The target is a Coat F domain-containing protein from Desulfitobacteriaceae.

Target sequence: MTVQADLEKAVAAAQSALGTYETFSASTLDDSAKQMFKEMSSDMERHVALLRGRLAYVTQNNSMNKSLS

Starting antibody Fv, with VH and VL each numbered sequentially: VH: EVQLEESGGGLVTPGGSLRLSCAASGYTDKNSYASWVRQTPEKRLEWVAFIKTRSNVKSYPDTVKGRFTISRDDAKNTLYLQMSSLQSEDTAMYYCTRGQTWQLEYWGRGTTLTVSS VL: QAVVTQESALTTSPGETVTLTCRSSTGAVTDRNFPNWVQEKPDHLFTGLIGAMNNRFAGVPVRFSGSLIGGKAALTITGAQTEDEAIYFCALRYGDHLVFGGGTKLTVL

All structures here are computed, so every effect on binding is a prediction, not a measurement.

Trial 1, VH A34L/VL R32Y, comes out ahead of the starting design in the prediction. In CDR-L1, Arg32 forms a salt bridge with target Asp43 but crowds the like-charged Arg46. Tyr32 hydrogen-bonds to and packs against both, plausibly relieving repulsion. VH position 34, in CDR-H1, makes no lasting contact either way. Although VH Asp29 loses its salt bridge to target Arg52 and VH Asn31 its hydrogen bond to Gln15, the pair becomes the baseline.

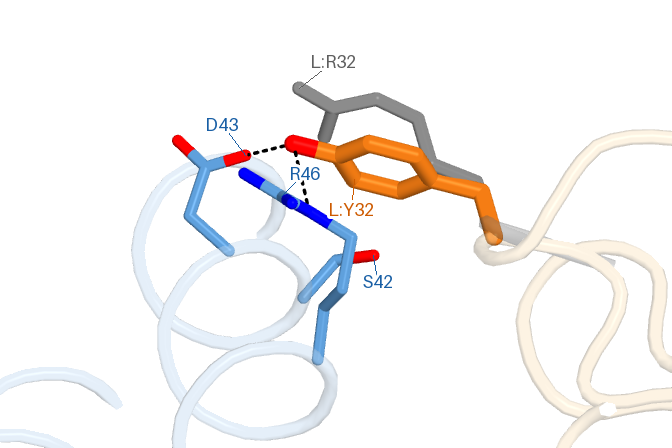
VL R32Y beside target Ser42, Asp43 and Arg46, with the old side chain gray, the new one orange and the target's residues blue. In every panel, a dashed line is a polar contact in that particular model; the text counts only contacts that most of the models share.

Trial 2, VH Y33W/VL Y32F, is a large predicted loss. In the baseline, VH Tyr33 of CDR-H1 hydrogen-bonds to target Glu45. Both swaps keep an aromatic ring but remove a bonding hydroxyl, which may explain why the variant cannot be placed reliably.

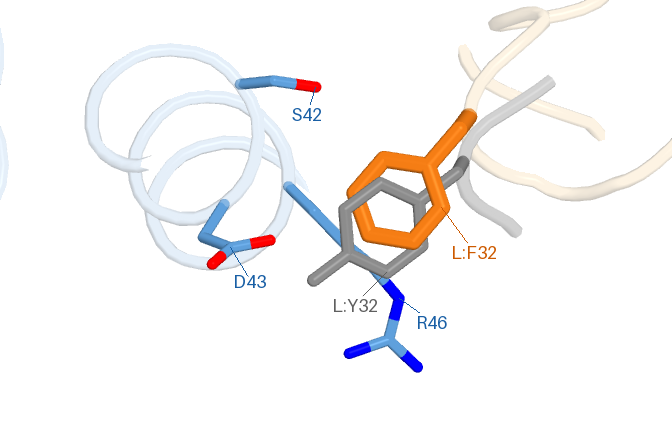
VL Y32F beside target Ser42, Asp43 and Arg46.

In trial 3, VH Y33K/T101G falls far behind in the prediction. Lysine could in principle pair with target Glu45, but lacks tyrosine's rigid ring. Glycine strips CDR-H3 of the threonine that packs against Glu45 and Ala49. No dependable complex emerges to show which matters more.

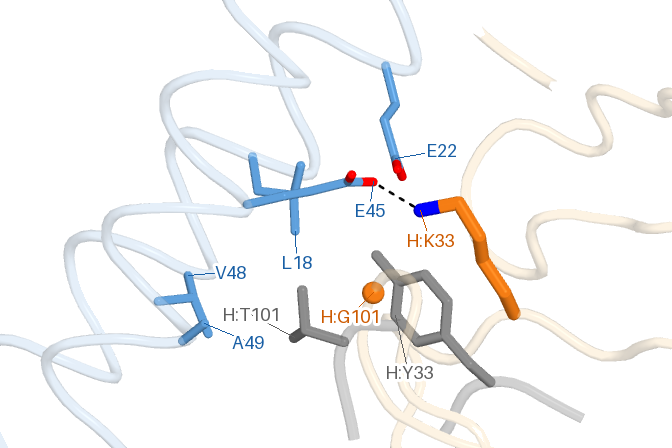
VH Y33K/T101G near target Leu18, Glu22, Glu45, Val48 and Ala49.

Trial 4, VH W102R/VL D31Y, gives a much poorer predicted binder, with uncertain placement. Trp102 in CDR-H3 both covers and hydrogen-bonds to target Glu45, while Asp31 in CDR-L1 forms a salt bridge with Arg46. The swaps give up a broad ring at one site and a complementary charge at the other.

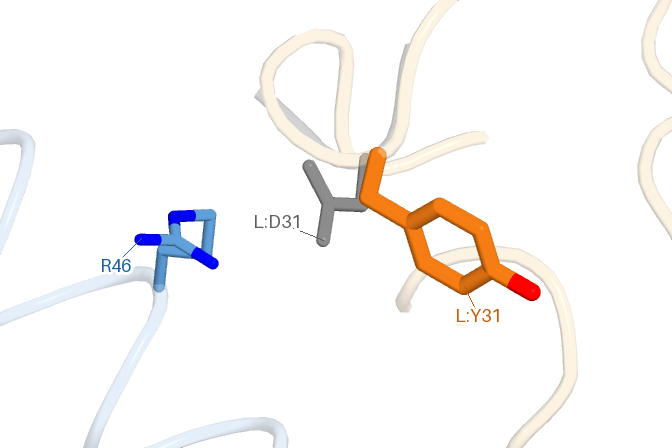
VL D31Y by target Arg46, with the variant overlaid on the baseline pose.

Trial 5, VL D31S/R93L, brings a large predicted loss. Arg93 in CDR-L3 hydrogen-bonds to target Ser42 and pairs with Glu45, neither of which leucine's side chain can do. Serine likewise cannot replace Asp31's charge beside Arg46. Removing two salt bridges may be why no clear binding mode appears.

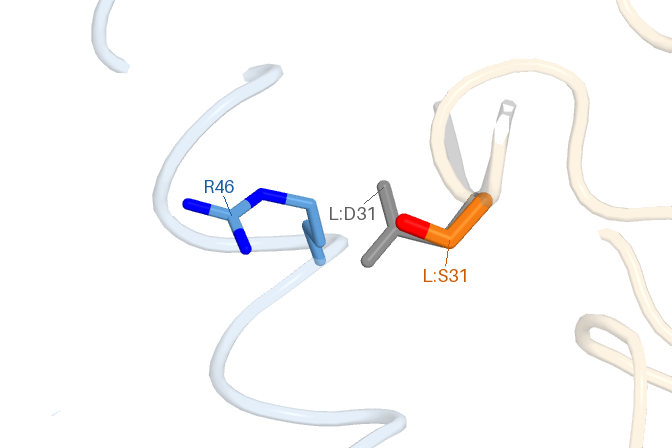
VL D31S by target Arg46, superimposed on the baseline pose.

With VH W102R/VL Y32W, trial 6 comes out far behind in the prediction and yields no reliable complex. The indole against target Glu45 is again removed, while a bulkier ring replaces the tyrosine that bonds to Asp43 and Arg46. Sharing W102R with trial 4 casts suspicion on that swap without isolating it.

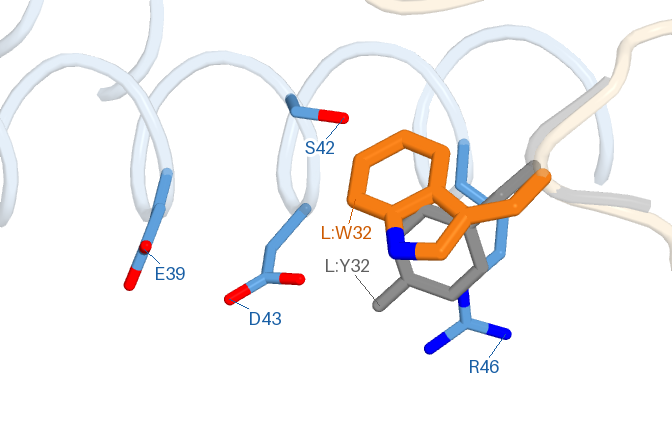
VL Y32W near target Glu39, Ser42, Asp43 and Arg46, overlaid on the baseline pose.

Trial 7, VH S55G/VL Y32R, is a predicted loss. Glycine in CDR-H2 drops Ser55's hydrogen bond to target Glu22. The restored Arg32 regains its salt bridge with Asp43, but also its unfavorable closeness to Arg46. Either change could account for the decline.

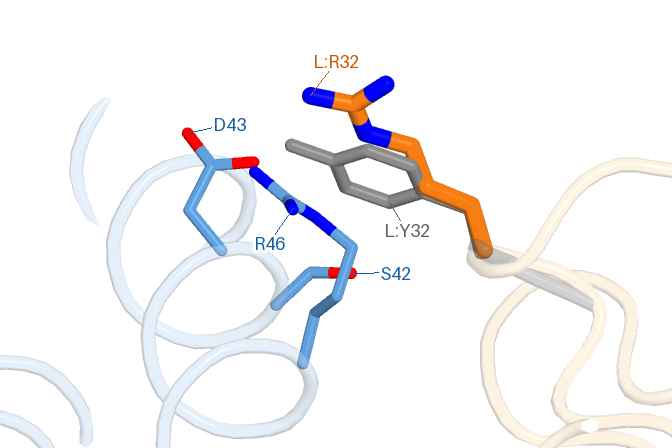
VL Y32R beside target Ser42, Asp43 and Arg46.

In trial 8, VH N31Q/VL Y32E is a far poorer predicted binder. Asn31 in CDR-H1 rests against target Gln15, a contact the longer glutamine does not hold. Glu32 pairs with target Arg46 but sits near the like-charged Asp43, and VL Asp31 loses its own salt bridge to Arg46. Either charge at VL position 32 thus meets a like charge on this helix.

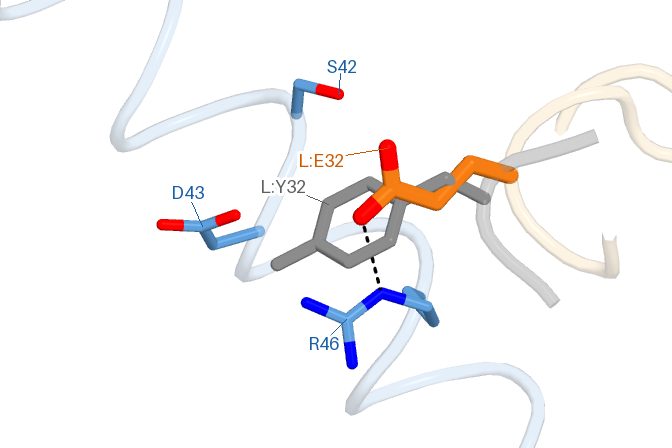
VL Y32E beside target Ser42, Asp43 and Arg46.

Trial 9, VH N31M/W102F, lands far behind in the prediction, without a settled pose. Methionine replaces the small amide against target Gln15. Phenylalanine keeps a ring but cannot donate tryptophan's hydrogen bond to Glu45, so aromatic character alone may not suffice.

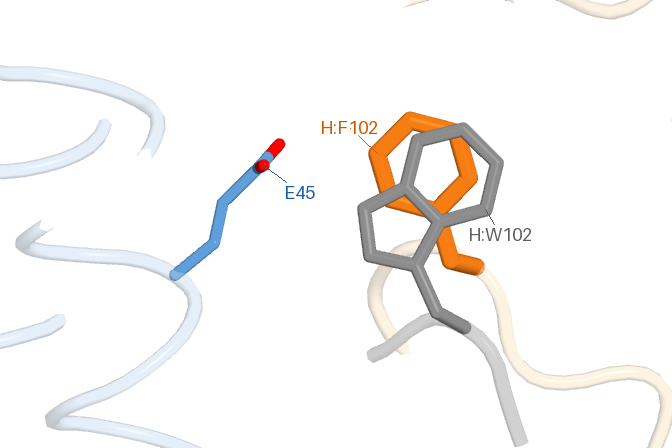
VH W102F beside target Glu45.

For trial 10, VH K52F/VL Y32H, the predicted loss is large and the placement unreliable. Lys52 in CDR-H2 forms salt bridges with both target Glu22 and Glu45, an acidic spot that seems ill suited to phenylalanine. Histidine is shorter than tyrosine and may not reach Asp43 and Arg46 in the same way.

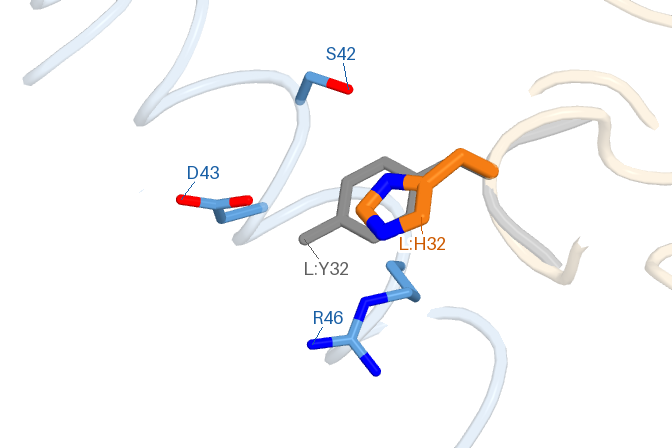
VL Y32H near target Ser42, Asp43 and Arg46, superimposed on the baseline pose.

Trial 11, VH Y33H/VL D31L, makes a much poorer predicted binder. The antibody sits differently: His33 has no lasting contact, and Leu31 lies against target Thr23, Ala26 and Ser27. Losing the original bonds to Glu45 and Arg46 may release the earlier arrangement.

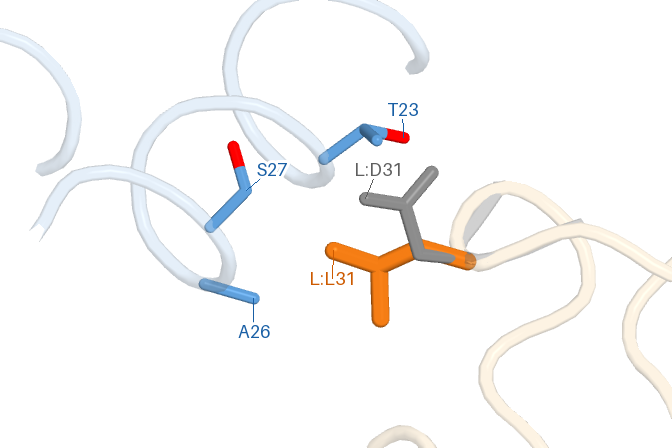
VL D31L near target Thr23, Ala26 and Ser27, with the baseline binder overlaid on the new pose.

Trial 12, VH S55R/VL Y32F, comes out far behind in the prediction, with no trustworthy complex. Arginine might complement target Glu22, but is much larger than the serine bonded there and adds charge near VH Lys52. Phenylalanine again lacks the hydroxyl for Asp43 and Arg46.

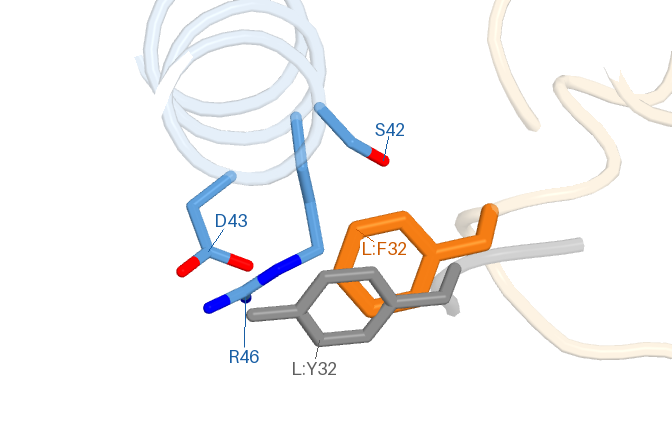
VL Y32F with target Ser42, Asp43 and Arg46.

In trial 13, VH T101K/W102K produces a large predicted loss and no well-defined pose. Two flexible lysines replace side chains that fit against target Glu45 and Ala49. VH Lys52 and VL Arg93 already pair with Glu45, so extra positive charge probably cannot repay the lost packing.

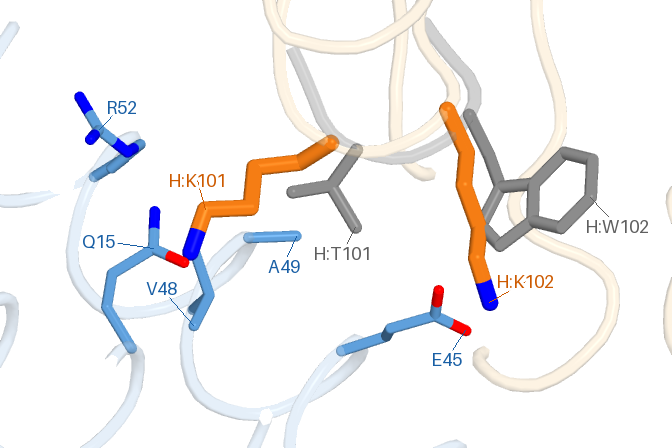
VH T101K/W102K near target Gln15, Glu45, Val48, Ala49 and Arg52, overlaid on the baseline pose.

Trial 14, VH V57I/VL L98W, is a predicted gain. In CDR-H2, the longer isoleucine packs against target Glu22, where valine has no steady contact. VL position 98, in CDR-L3, stays off the target either way. Elsewhere, VL Met53 settles against Arg46, Ala49 and Leu50, while VL Asp31 loses its packing and VL Tyr32 its hydrogen bond with Arg46. The added packing may outweigh these losses, though neither swap can be credited alone. Both enter the baseline.

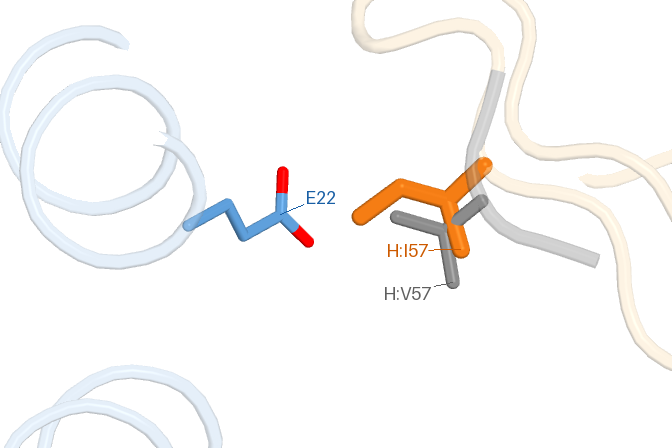
VH V57I beside target Glu22.

Trial 15, VL Y32R/M53L, comes out behind this baseline in the prediction. Arg32 again pairs with target Asp43 while crowding Arg46. In CDR-L2, branched leucine loses methionine's contacts with Arg46, Ala49 and Leu50, and VL Asn55 loses its hydrogen bond to the Ala49 backbone. VL Asp31 regains packing against Arg46, apparently too little to compensate.

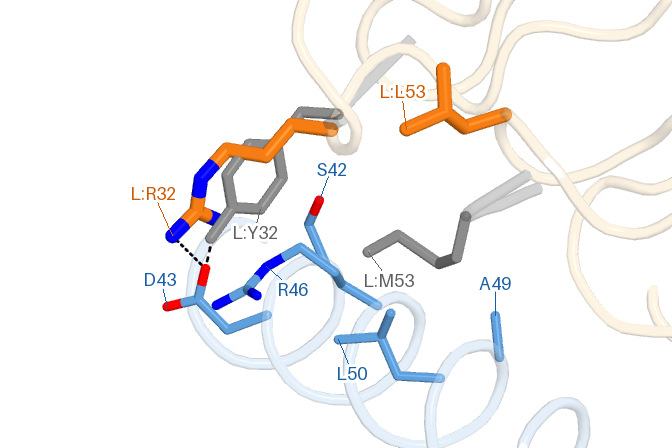
VL Y32R/M53L near target Ser42, Asp43, Arg46, Ala49 and Leu50.

The best design is that of trial 14, carrying VH A34L/V57I and VL R32Y/L98W. It is a far better predicted binder than the start, with moderate confidence in its interface.

Final sequence: VH: EVQLEESGGGLVTPGGSLRLSCAASGYTDKNSYLSWVRQTPEKRLEWVAFIKTRSNIKSYPDTVKGRFTISRDDAKNTLYLQMSSLQSEDTAMYYCTRGQTWQLEYWGRGTTLTVSS VL: QAVVTQESALTTSPGETVTLTCRSSTGAVTDYNFPNWVQEKPDHLFTGLIGAMNNRFAGVPVRFSGSLIGGKAALTITGAQTEDEAIYFCALRYGDHWVFGGGTKLTVL

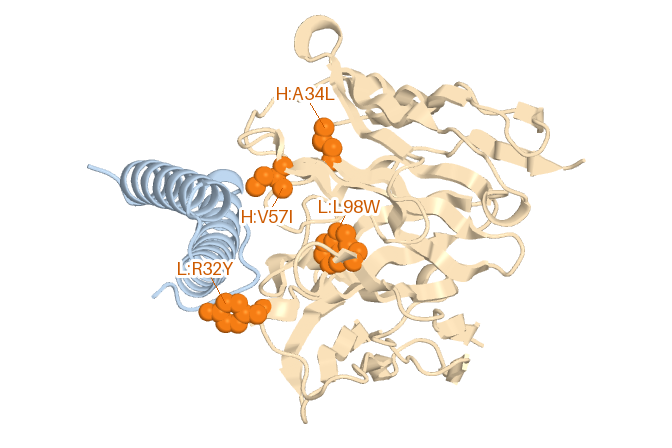
The final complex, with the target pale blue, the binder pale orange and side chains changed from the start as orange spheres.

Since swaps come in pairs, individual preferences remain inferences. The predictions favor surrounding target Glu45 with hydrogen-bonding aromatics at VH Tyr33 and Trp102, compact packing from VH Thr101, and positive charges at VH Lys52 and VL Arg93. Target Glu22 suits that same lysine, the small hydroxyl of VH Ser55 and the packing of VH Ile57. At the edge, VH Asp29 and Gln100 engage target Arg52, and VH Asn31 meets Gln15.

Across target Asp43 and Arg46, the predictions favor neutral, hydroxyl-bearing tyrosine at VL 32, supported by acidic VL Asp31 and aromatic VL Phe34. Flexible, nonpolar VL Met53 covers Ala49 and Leu50. They disfavor either charge at VL 32, removing existing salt bridges, and trading the rings around Glu45 for lysine, arginine or other aromatics.